A histidine in a loop, flanked by an arginine and a glutamate, is the landmark of this site on the target, a UspA domain-containing protein from Umbelopsis. The binder is an antibody Fv. All complexes described here are computed models, so the binding outcomes are predictions rather than measurements.

Target sequence: MFKKTPMRMVIAVDNSSASRKAMSHGMAMADMLKDPPQVKIIYAIGLNPEQSKPIQFLDSLDRRNNMDIVEDSKGEVENIKGWLNEFSKKHGNYEFVTIQRHEPVGQIITQFLYDMPADMLVIGSSSRSSVSGMIKSLLGSTCEYCIRHSPCPVTIVKQSDTKAAD

Starting design: VH: EVQLQQSGVELVRAGSSVKMSCKASGYKLRGPGMNWVKQRPGQGLEWIGYNFAYIGNATYNEKFKGKTTLTVDKSSNTAYMQLRSLTSEDSAVYFCARYGPEDYTDSLEYWGQGTTLTVSS VL: DIQMTQIPSSLSASLGDRVSISCRASQDISKMVNWYQQKPDGTIKLLIYFTSELLSGVPSRFSGSGSGTDYSLTISNLEQEDIATYFCQQFLTRLYTFGGGTKLEIK

Predicted starting complex, target first:
């Protein structure tokens, strides 16, 4: 019996409804495959290289200090693990990975994909607004970065307010 | 079984340059980030920088900017550090180190054995 | 730069002792501290990350604690193999900084 090399799927998440939908969709896709893929759920935590940042209009950058980011991430990890338990009722090898670096989240995800190649990246279409008064981008900065720089195909799971209500 | 194998002892003249290596084994790297750390005799550890080579990025401790160049050869899975304009202050053990899979934070789980550099006047 | 002050610089103890090594940061670093062990042959390994998280394979007699600016590494029931130099490291910022080290010797 030959050992098969399963498809490798990476799902990048944060504690957002878009990411919850992305995880649900990616895991449903994995369940539909005849040969179950290896699925890795990645929660990327981007710390600021310097503790403080200039007060400016910033798109996509996290304005929290690193201490707050780390503290908030603990609760987010538990919440995301709850989604994994909820959605992992069927097959597939699922692994949850937390990656913390002093880089923007999109760069962390991309570096991971270069180090640990995958056949597909699944990611939600939006990120949380990080600054009051800033115009939220249609796709979010992480999604835009991954589209531009991912070494593998990217599947974008669209977030819609009308669908998310249910 | 992840290992970082560093090049051997270097004895060089002041004013010259040296290039030392750190070869990764035990898993394949496609664009490795490799940290470098200096330890002078009887002193603590000092972070030099890291190379995030898949997009040509290296980040340096400001103290080592201009002194060092960090590169990666993807085909040989090997990271390099070049030190230039050597002085006696550069005599030290130099380590390569990398983040590990159990803790994906900024903790350096894998370390090379160190390369001892002695700079003679 | 965040300075890490490590006390004592050297420590002499007997087998079976409980020893503690102190590390103080120049500012609150929110438990973002790692601890490393350097054996006499010069090899370095990670022991503890995020103040108190024990790396897989590290003996349970090692423990870490602390908050704010003050952190410690404790070795209970000291063994011969624990002869080493110990370093703390902050990772609140990308410019990682290390304590000056504590050399542990057996009487």

Binder residues carry the prefix H: (heavy chain) or L: (light chain), and target residues carry none. Numbering is sequential along each chain and follows no antibody scheme.

At the start, the histidine, His102, accepts or donates hydrogen bonds with residues of both CDR-H3 and CDR-L3. The heavy chain also covers the helical surface from Gln107 to Asp115, while CDR-L1 rests on Met67 and Val70. Each design is made from, and compared with, the best so far, called the baseline.

## Design 1: H:Arg98Gly

For H:Arg98Gly, the prediction is far worse binding. In the baseline, this CDR-H3 arginine forms a salt bridge with Asp115; with glycine, the binder cannot be placed reliably on the target. Losing the charge pair is a likely cause, although glycine may also loosen the loop.

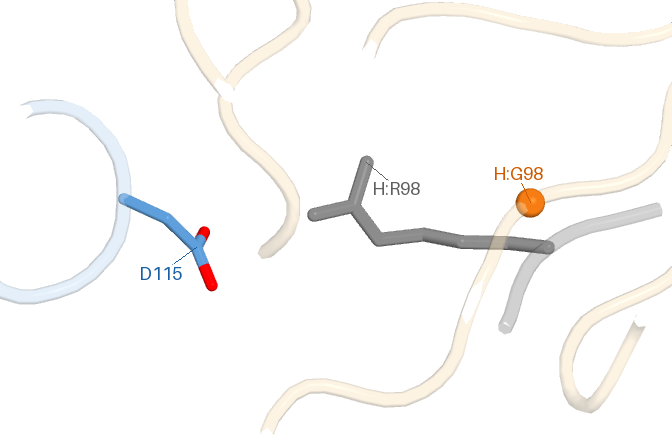
H:Arg98Gly beside Asp115, with the old side chain in gray, the new residue in orange and the target in blue. Only one of the repeated predictions is pictured each time, with dashes for its possible hydrogen bonds; a bond that most other predictions lack is treated as absent in the text.

## Design 2: H:Tyr54Thr

The binder bearing H:Tyr54Thr is predicted to engage the target about as tightly as the baseline does. The CDR-H2 tyrosine lies against Thr110 and Tyr114, whereas threonine only grazes His149. The tyrosine's packing therefore seems dispensable here, but with nothing gained, the baseline stands.

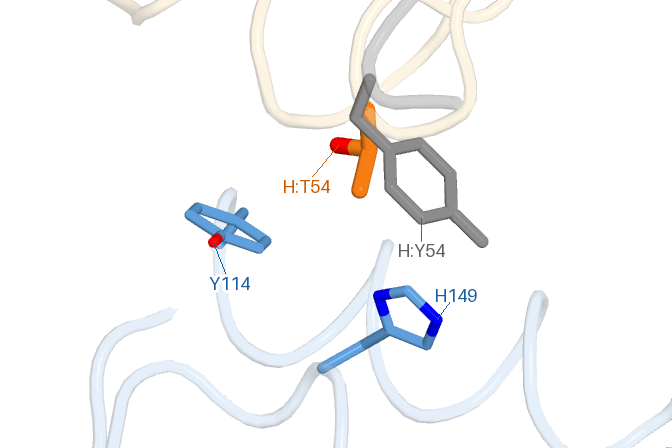
H:Tyr54Thr near Tyr114 and His149, with the old binder laid onto the new pose.

## Design 3: H:Arg30Glu, H:Phe52Asn and L:Arg94Ser

Once H:Arg30Glu, H:Phe52Asn and L:Arg94Ser are introduced, the binder is expected to hold the target far more loosely. In the baseline, H:Arg30 rests on Tyr114, and H:Phe52 on Gln107 and Gln111. L:Arg94 contacts Pro49 and His102 and forms a salt bridge with Glu103. The variant yields no trustworthy complex, and the blame cannot be divided among its mutations.

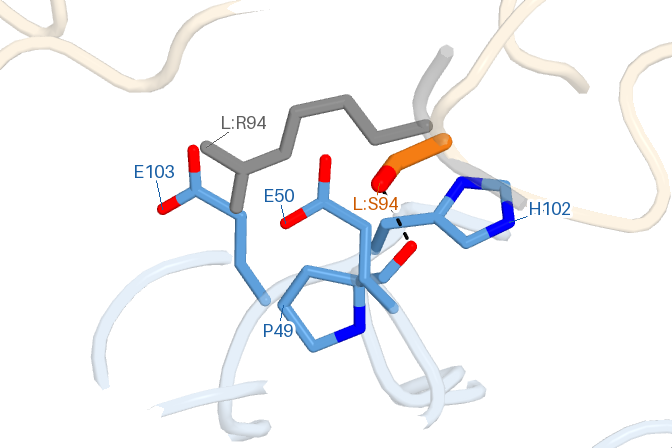
L:Arg94Ser with Pro49, Glu50, His102 and Glu103.

## Design 4: L:Thr93Ser

All told, the L:Thr93Ser variant is predicted to bind more strongly. Removing a methyl group from this CDR-L3 residue exchanges packing on Gln51 for a faint touch on His102. L:Leu92 shifts its packing from Gln51 to Asn66, and L:Arg94 loses its backbone hydrogen bond with Pro49.

Farther away, H:Tyr54 gains contact with His149, and H:Tyr104 with Phe112. The benefit may thus come from a resettling of the whole interface. This design becomes the baseline.

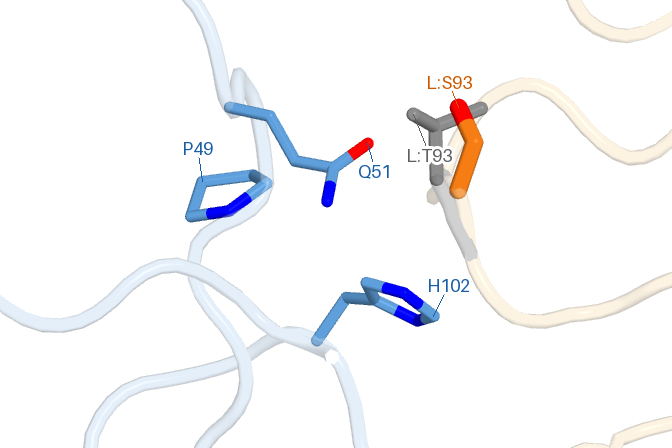
L:Thr93Ser with Pro49, Gln51 and His102.

## Design 5: H:Arg98Lys, H:Thr105Ile and L:Tyr96Thr

With H:Arg98Lys, H:Thr105Ile and L:Tyr96Thr, predicted affinity worsens. Lysine preserves the salt bridge with Asp115, and isoleucine packs more fully against Gln100, but L:Thr96 gives up the tyrosine's light contact with His102.

Elsewhere, H:Tyr104 loses its packing on Ile99 and its backbone hydrogen bond with Gln100, and H:Tyr50 loses its hydrogen bond to Glu103. These losses may outweigh the new contacts, which include H:Pro32 against Tyr114, though no single mutation can be blamed.

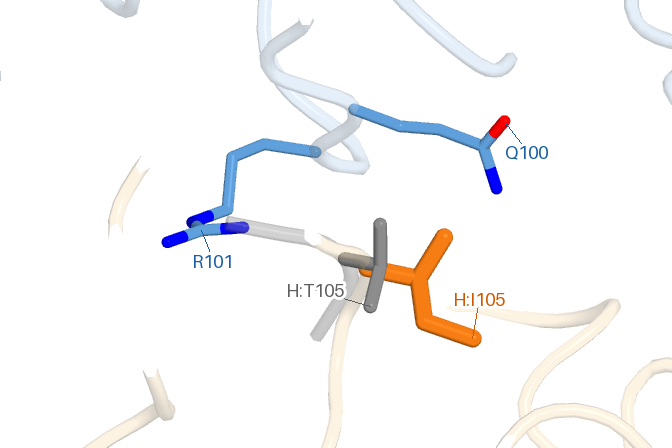
H:Thr105Ile with Gln100 and Arg101.

## Design 6: H:Tyr99Leu

The computed verdict on H:Tyr99Leu is a loss. Both side chains lie against Arg101, but L:Arg94 loses a backbone hydrogen bond to His102. An aromatic ring offers arginine a flat, electron-rich face that leucine lacks, which may explain the preference at this CDR-H3 position.

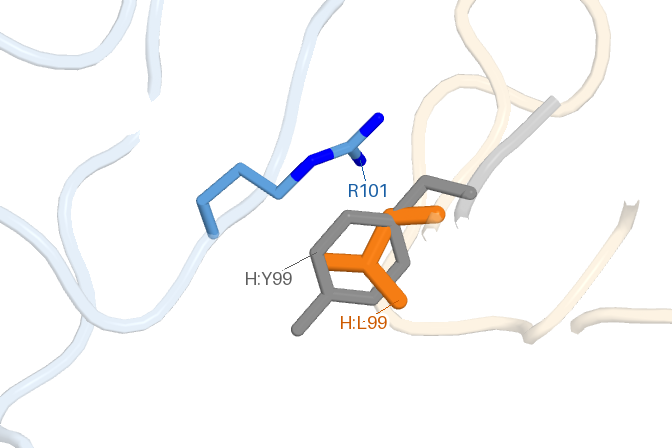
H:Tyr99Leu beside Arg101.

## Design 7: L:Tyr96His

For L:Tyr96His, the prediction is far worse binding. This CDR-L3 tyrosine only brushes His102, yet the histidine variant finds no dependable binding orientation. So slight a contact does not explain the result; the tyrosine may instead support the neighboring loops.

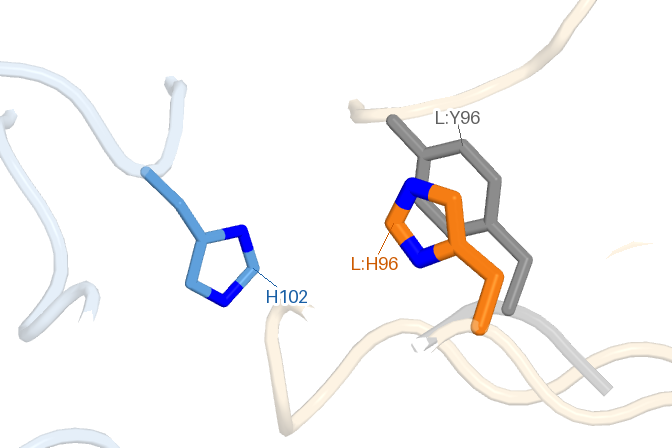
L:Tyr96His beside the target's His102.

## Design 8: H:Asp106Trp

The binder bearing H:Asp106Trp is predicted to engage the target far less tightly than the baseline does. The CDR-H3 aspartate forms a salt bridge with Arg101 and a hydrogen bond to His102. With tryptophan, no convincing complex emerges. A bulky, uncharged ring probably fits poorly among these polar partners.

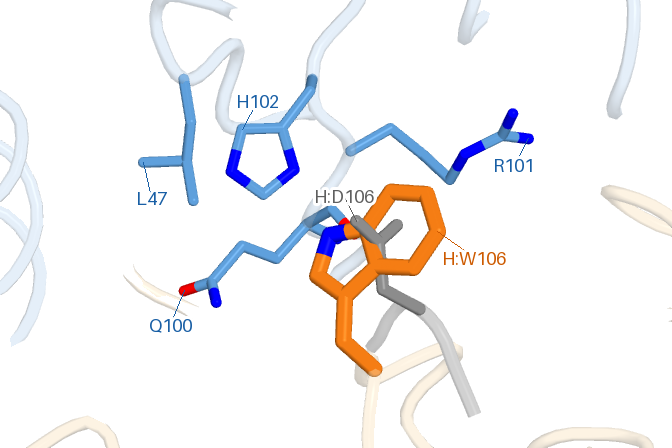
H:Asp106Trp with Leu47, Gln100, Arg101 and His102.

## Design 9: H:Asp106Glu

Once H:Asp106Glu is introduced, the binder is expected to hold the target more tightly. Glutamate keeps the carboxylate and extends it by one methylene group. The salt bridge with Arg101 is no longer seen, but packing on that residue and the hydrogen bond to His102 remain.

Glutamate also packs against His102 and bonds to its backbone, which suggests that the extra reach suits this loop. The mutation joins L:Thr93Ser in the baseline.

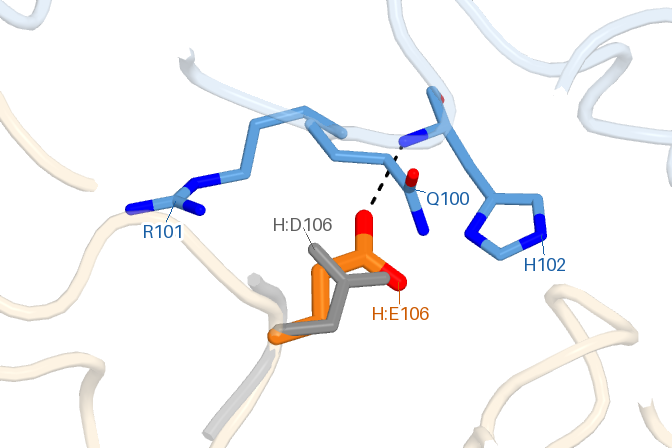
H:Asp106Glu with Gln100, Arg101 and His102.

## Design 10: H:Tyr99Thr, H:Pro101Phe and L:Leu92Phe

All told, the variant with H:Tyr99Thr, H:Pro101Phe and L:Leu92Phe is predicted to bind more weakly. H:Phe101 packs against Asp115, which proline hardly reaches, and L:Phe92 adds Gln51 to the leucine's contacts. H:Thr99, however, keeps little contact with Arg101. Losing the tyrosine is a plausible cause, in line with Design 6, but this combination does not isolate it.

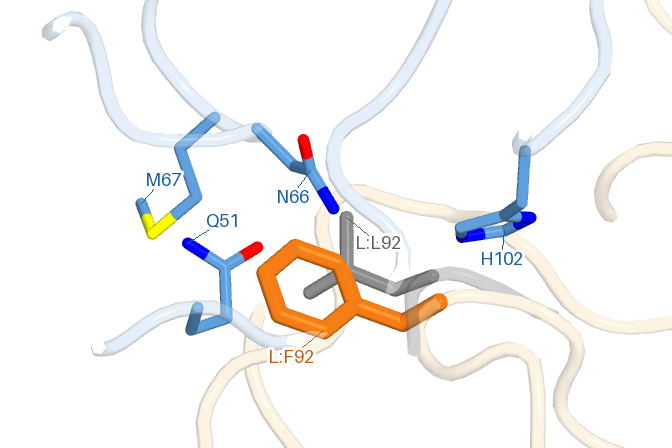
L:Leu92Phe with Gln51, Asn66, Met67 and His102.

## Design 11: H:Gly31Phe

With H:Gly31Phe, predicted affinity is roughly maintained. The CDR-H1 glycine skims Gln111 and Tyr114, and the much larger phenylalanine merely skims Asp115. H:Ile55 gains packing on Thr110, and H:Glu102 a salt bridge with Lys40, without evident benefit. The mutation is not carried forward.

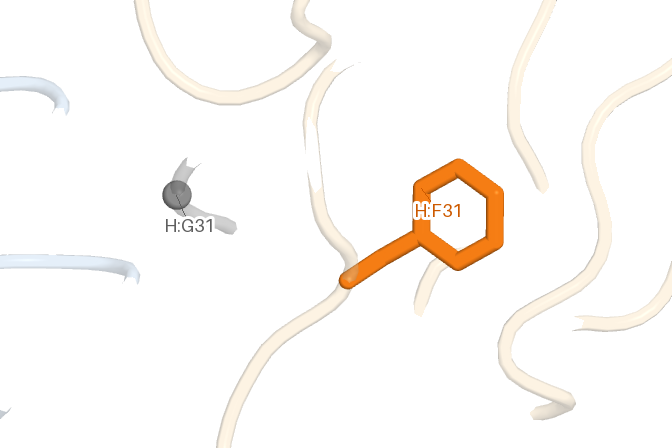
H:Gly31Phe, with the old binder laid onto the new pose and no target residue close enough to be drawn.

## Design 12: H:Phe52Asn, H:Tyr54Phe and H:Pro101Phe

The computed verdict on H:Phe52Asn, H:Tyr54Phe and H:Pro101Phe together is a gain. H:Asn52 trades packing on Gln111 for a hydrogen bond to Glu103. Where H:Tyr54 rests only on Tyr114 in the baseline, phenylalanine nestles among Thr110, Gln111, Tyr114, Tyr145 and His149, perhaps because it has no hydroxyl to bury. H:Phe101 again meets Asp115.

All three enter the baseline and share the credit. Two of them also appear in weaker combinations, Designs 3 and 10, so a poor result for a group need not rule out its members.

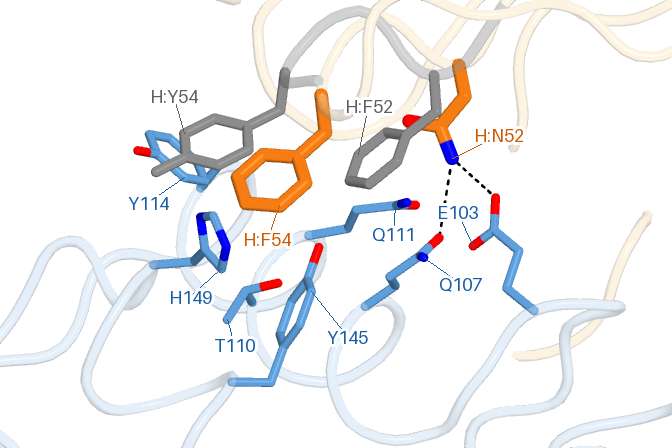
H:Tyr54Phe and H:Phe52Asn with Glu103, Gln107, Thr110, Gln111, Tyr114, Tyr145 and His149.

## Design 13: L:Phe91His

For L:Phe91His, the prediction is no appreciable difference. The CDR-L3 phenylalanine lightly touches Leu47, Gln100 and His102, and histidine keeps marginal contact with the latter two. Neither ring seems to contribute much directly, and phenylalanine stays.

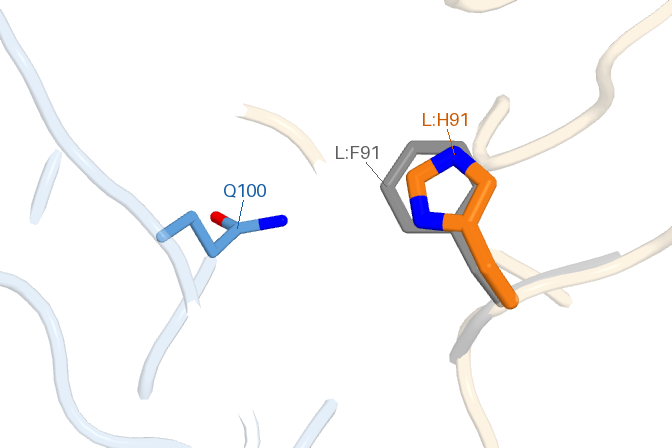
L:Phe91His beside Gln100.

## Design 14: H:Ile55Gly

The binder bearing H:Ile55Gly is predicted to engage the target about as tightly as the baseline does. The CDR-H2 isoleucine lies against Gln107, whereas glycine makes no lasting contact. H:Phe54 also loses Tyr145, while H:Tyr50 gains packing on Glu103, possibly in compensation. The baseline is unchanged.

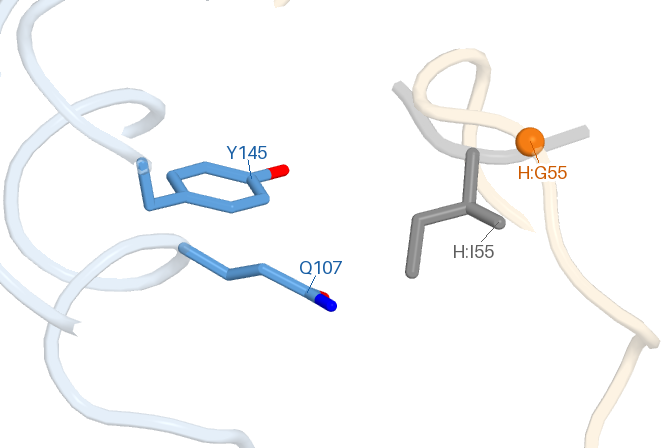
H:Ile55Gly with Gln107 and Tyr145.

## What the target asks of a binder

The best overall is Design 12, which carries L:Thr93Ser, H:Asp106Glu, H:Phe52Asn, H:Tyr54Phe and H:Pro101Phe. It is predicted to bind far better than the starting design, with moderate confidence in the modeled interface.

Final design: VH: EVQLQQSGVELVRAGSSVKMSCKASGYKLRGPGMNWVKQRPGQGLEWIGYNNAFIGNATYNEKFKGKTTLTVDKSSNTAYMQLRSLTSEDSAVYFCARYGFEDYTESLEYWGQGTTLTVSS VL: DIQMTQIPSSLSASLGDRVSISCRASQDISKMVNWYQQKPDGTIKLLIYFTSELLSGVPSRFSGSGSGTDYSLTISNLEQEDIATYFCQQFLSRLYTFGGGTKLEIK

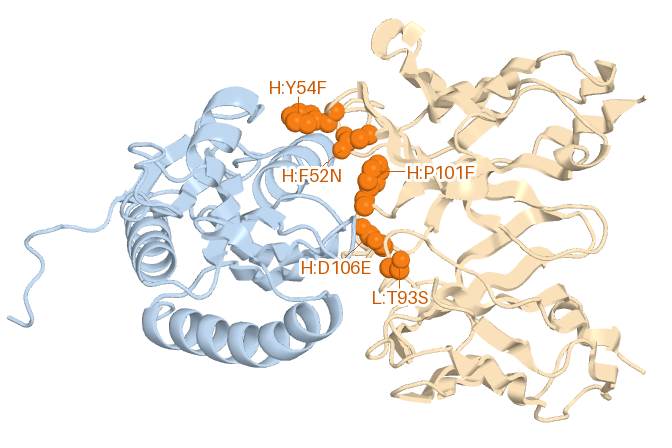
The final complex, with the target in pale blue, the binder in pale orange and the side chains that differ from the start as orange spheres.

Around Arg101 and His102, the predictions favor a long acidic side chain at H:106, tyrosine at H:99, and serine over threonine at L:93, between neighbors that make backbone hydrogen bonds to His102. On the adjacent helical surface, they favor a positive charge at H:98 facing Asp115. They also favor, as a set, phenylalanines at H:54 and H:101 with an asparagine at H:52 reaching Glu103. H:Tyr104 along the Val97 to Gln100 strand and CDR-L1 on Met67 and Val70 complete the modeled interface, although neither is tested directly.

Positions H:31, H:55 and L:91 tolerate the substitutions tried without benefiting from them. The predictions argue against glycine at H:98, tryptophan at H:106, removing the ring at H:99, and histidine at L:96, however slight that position's contact with the target appears.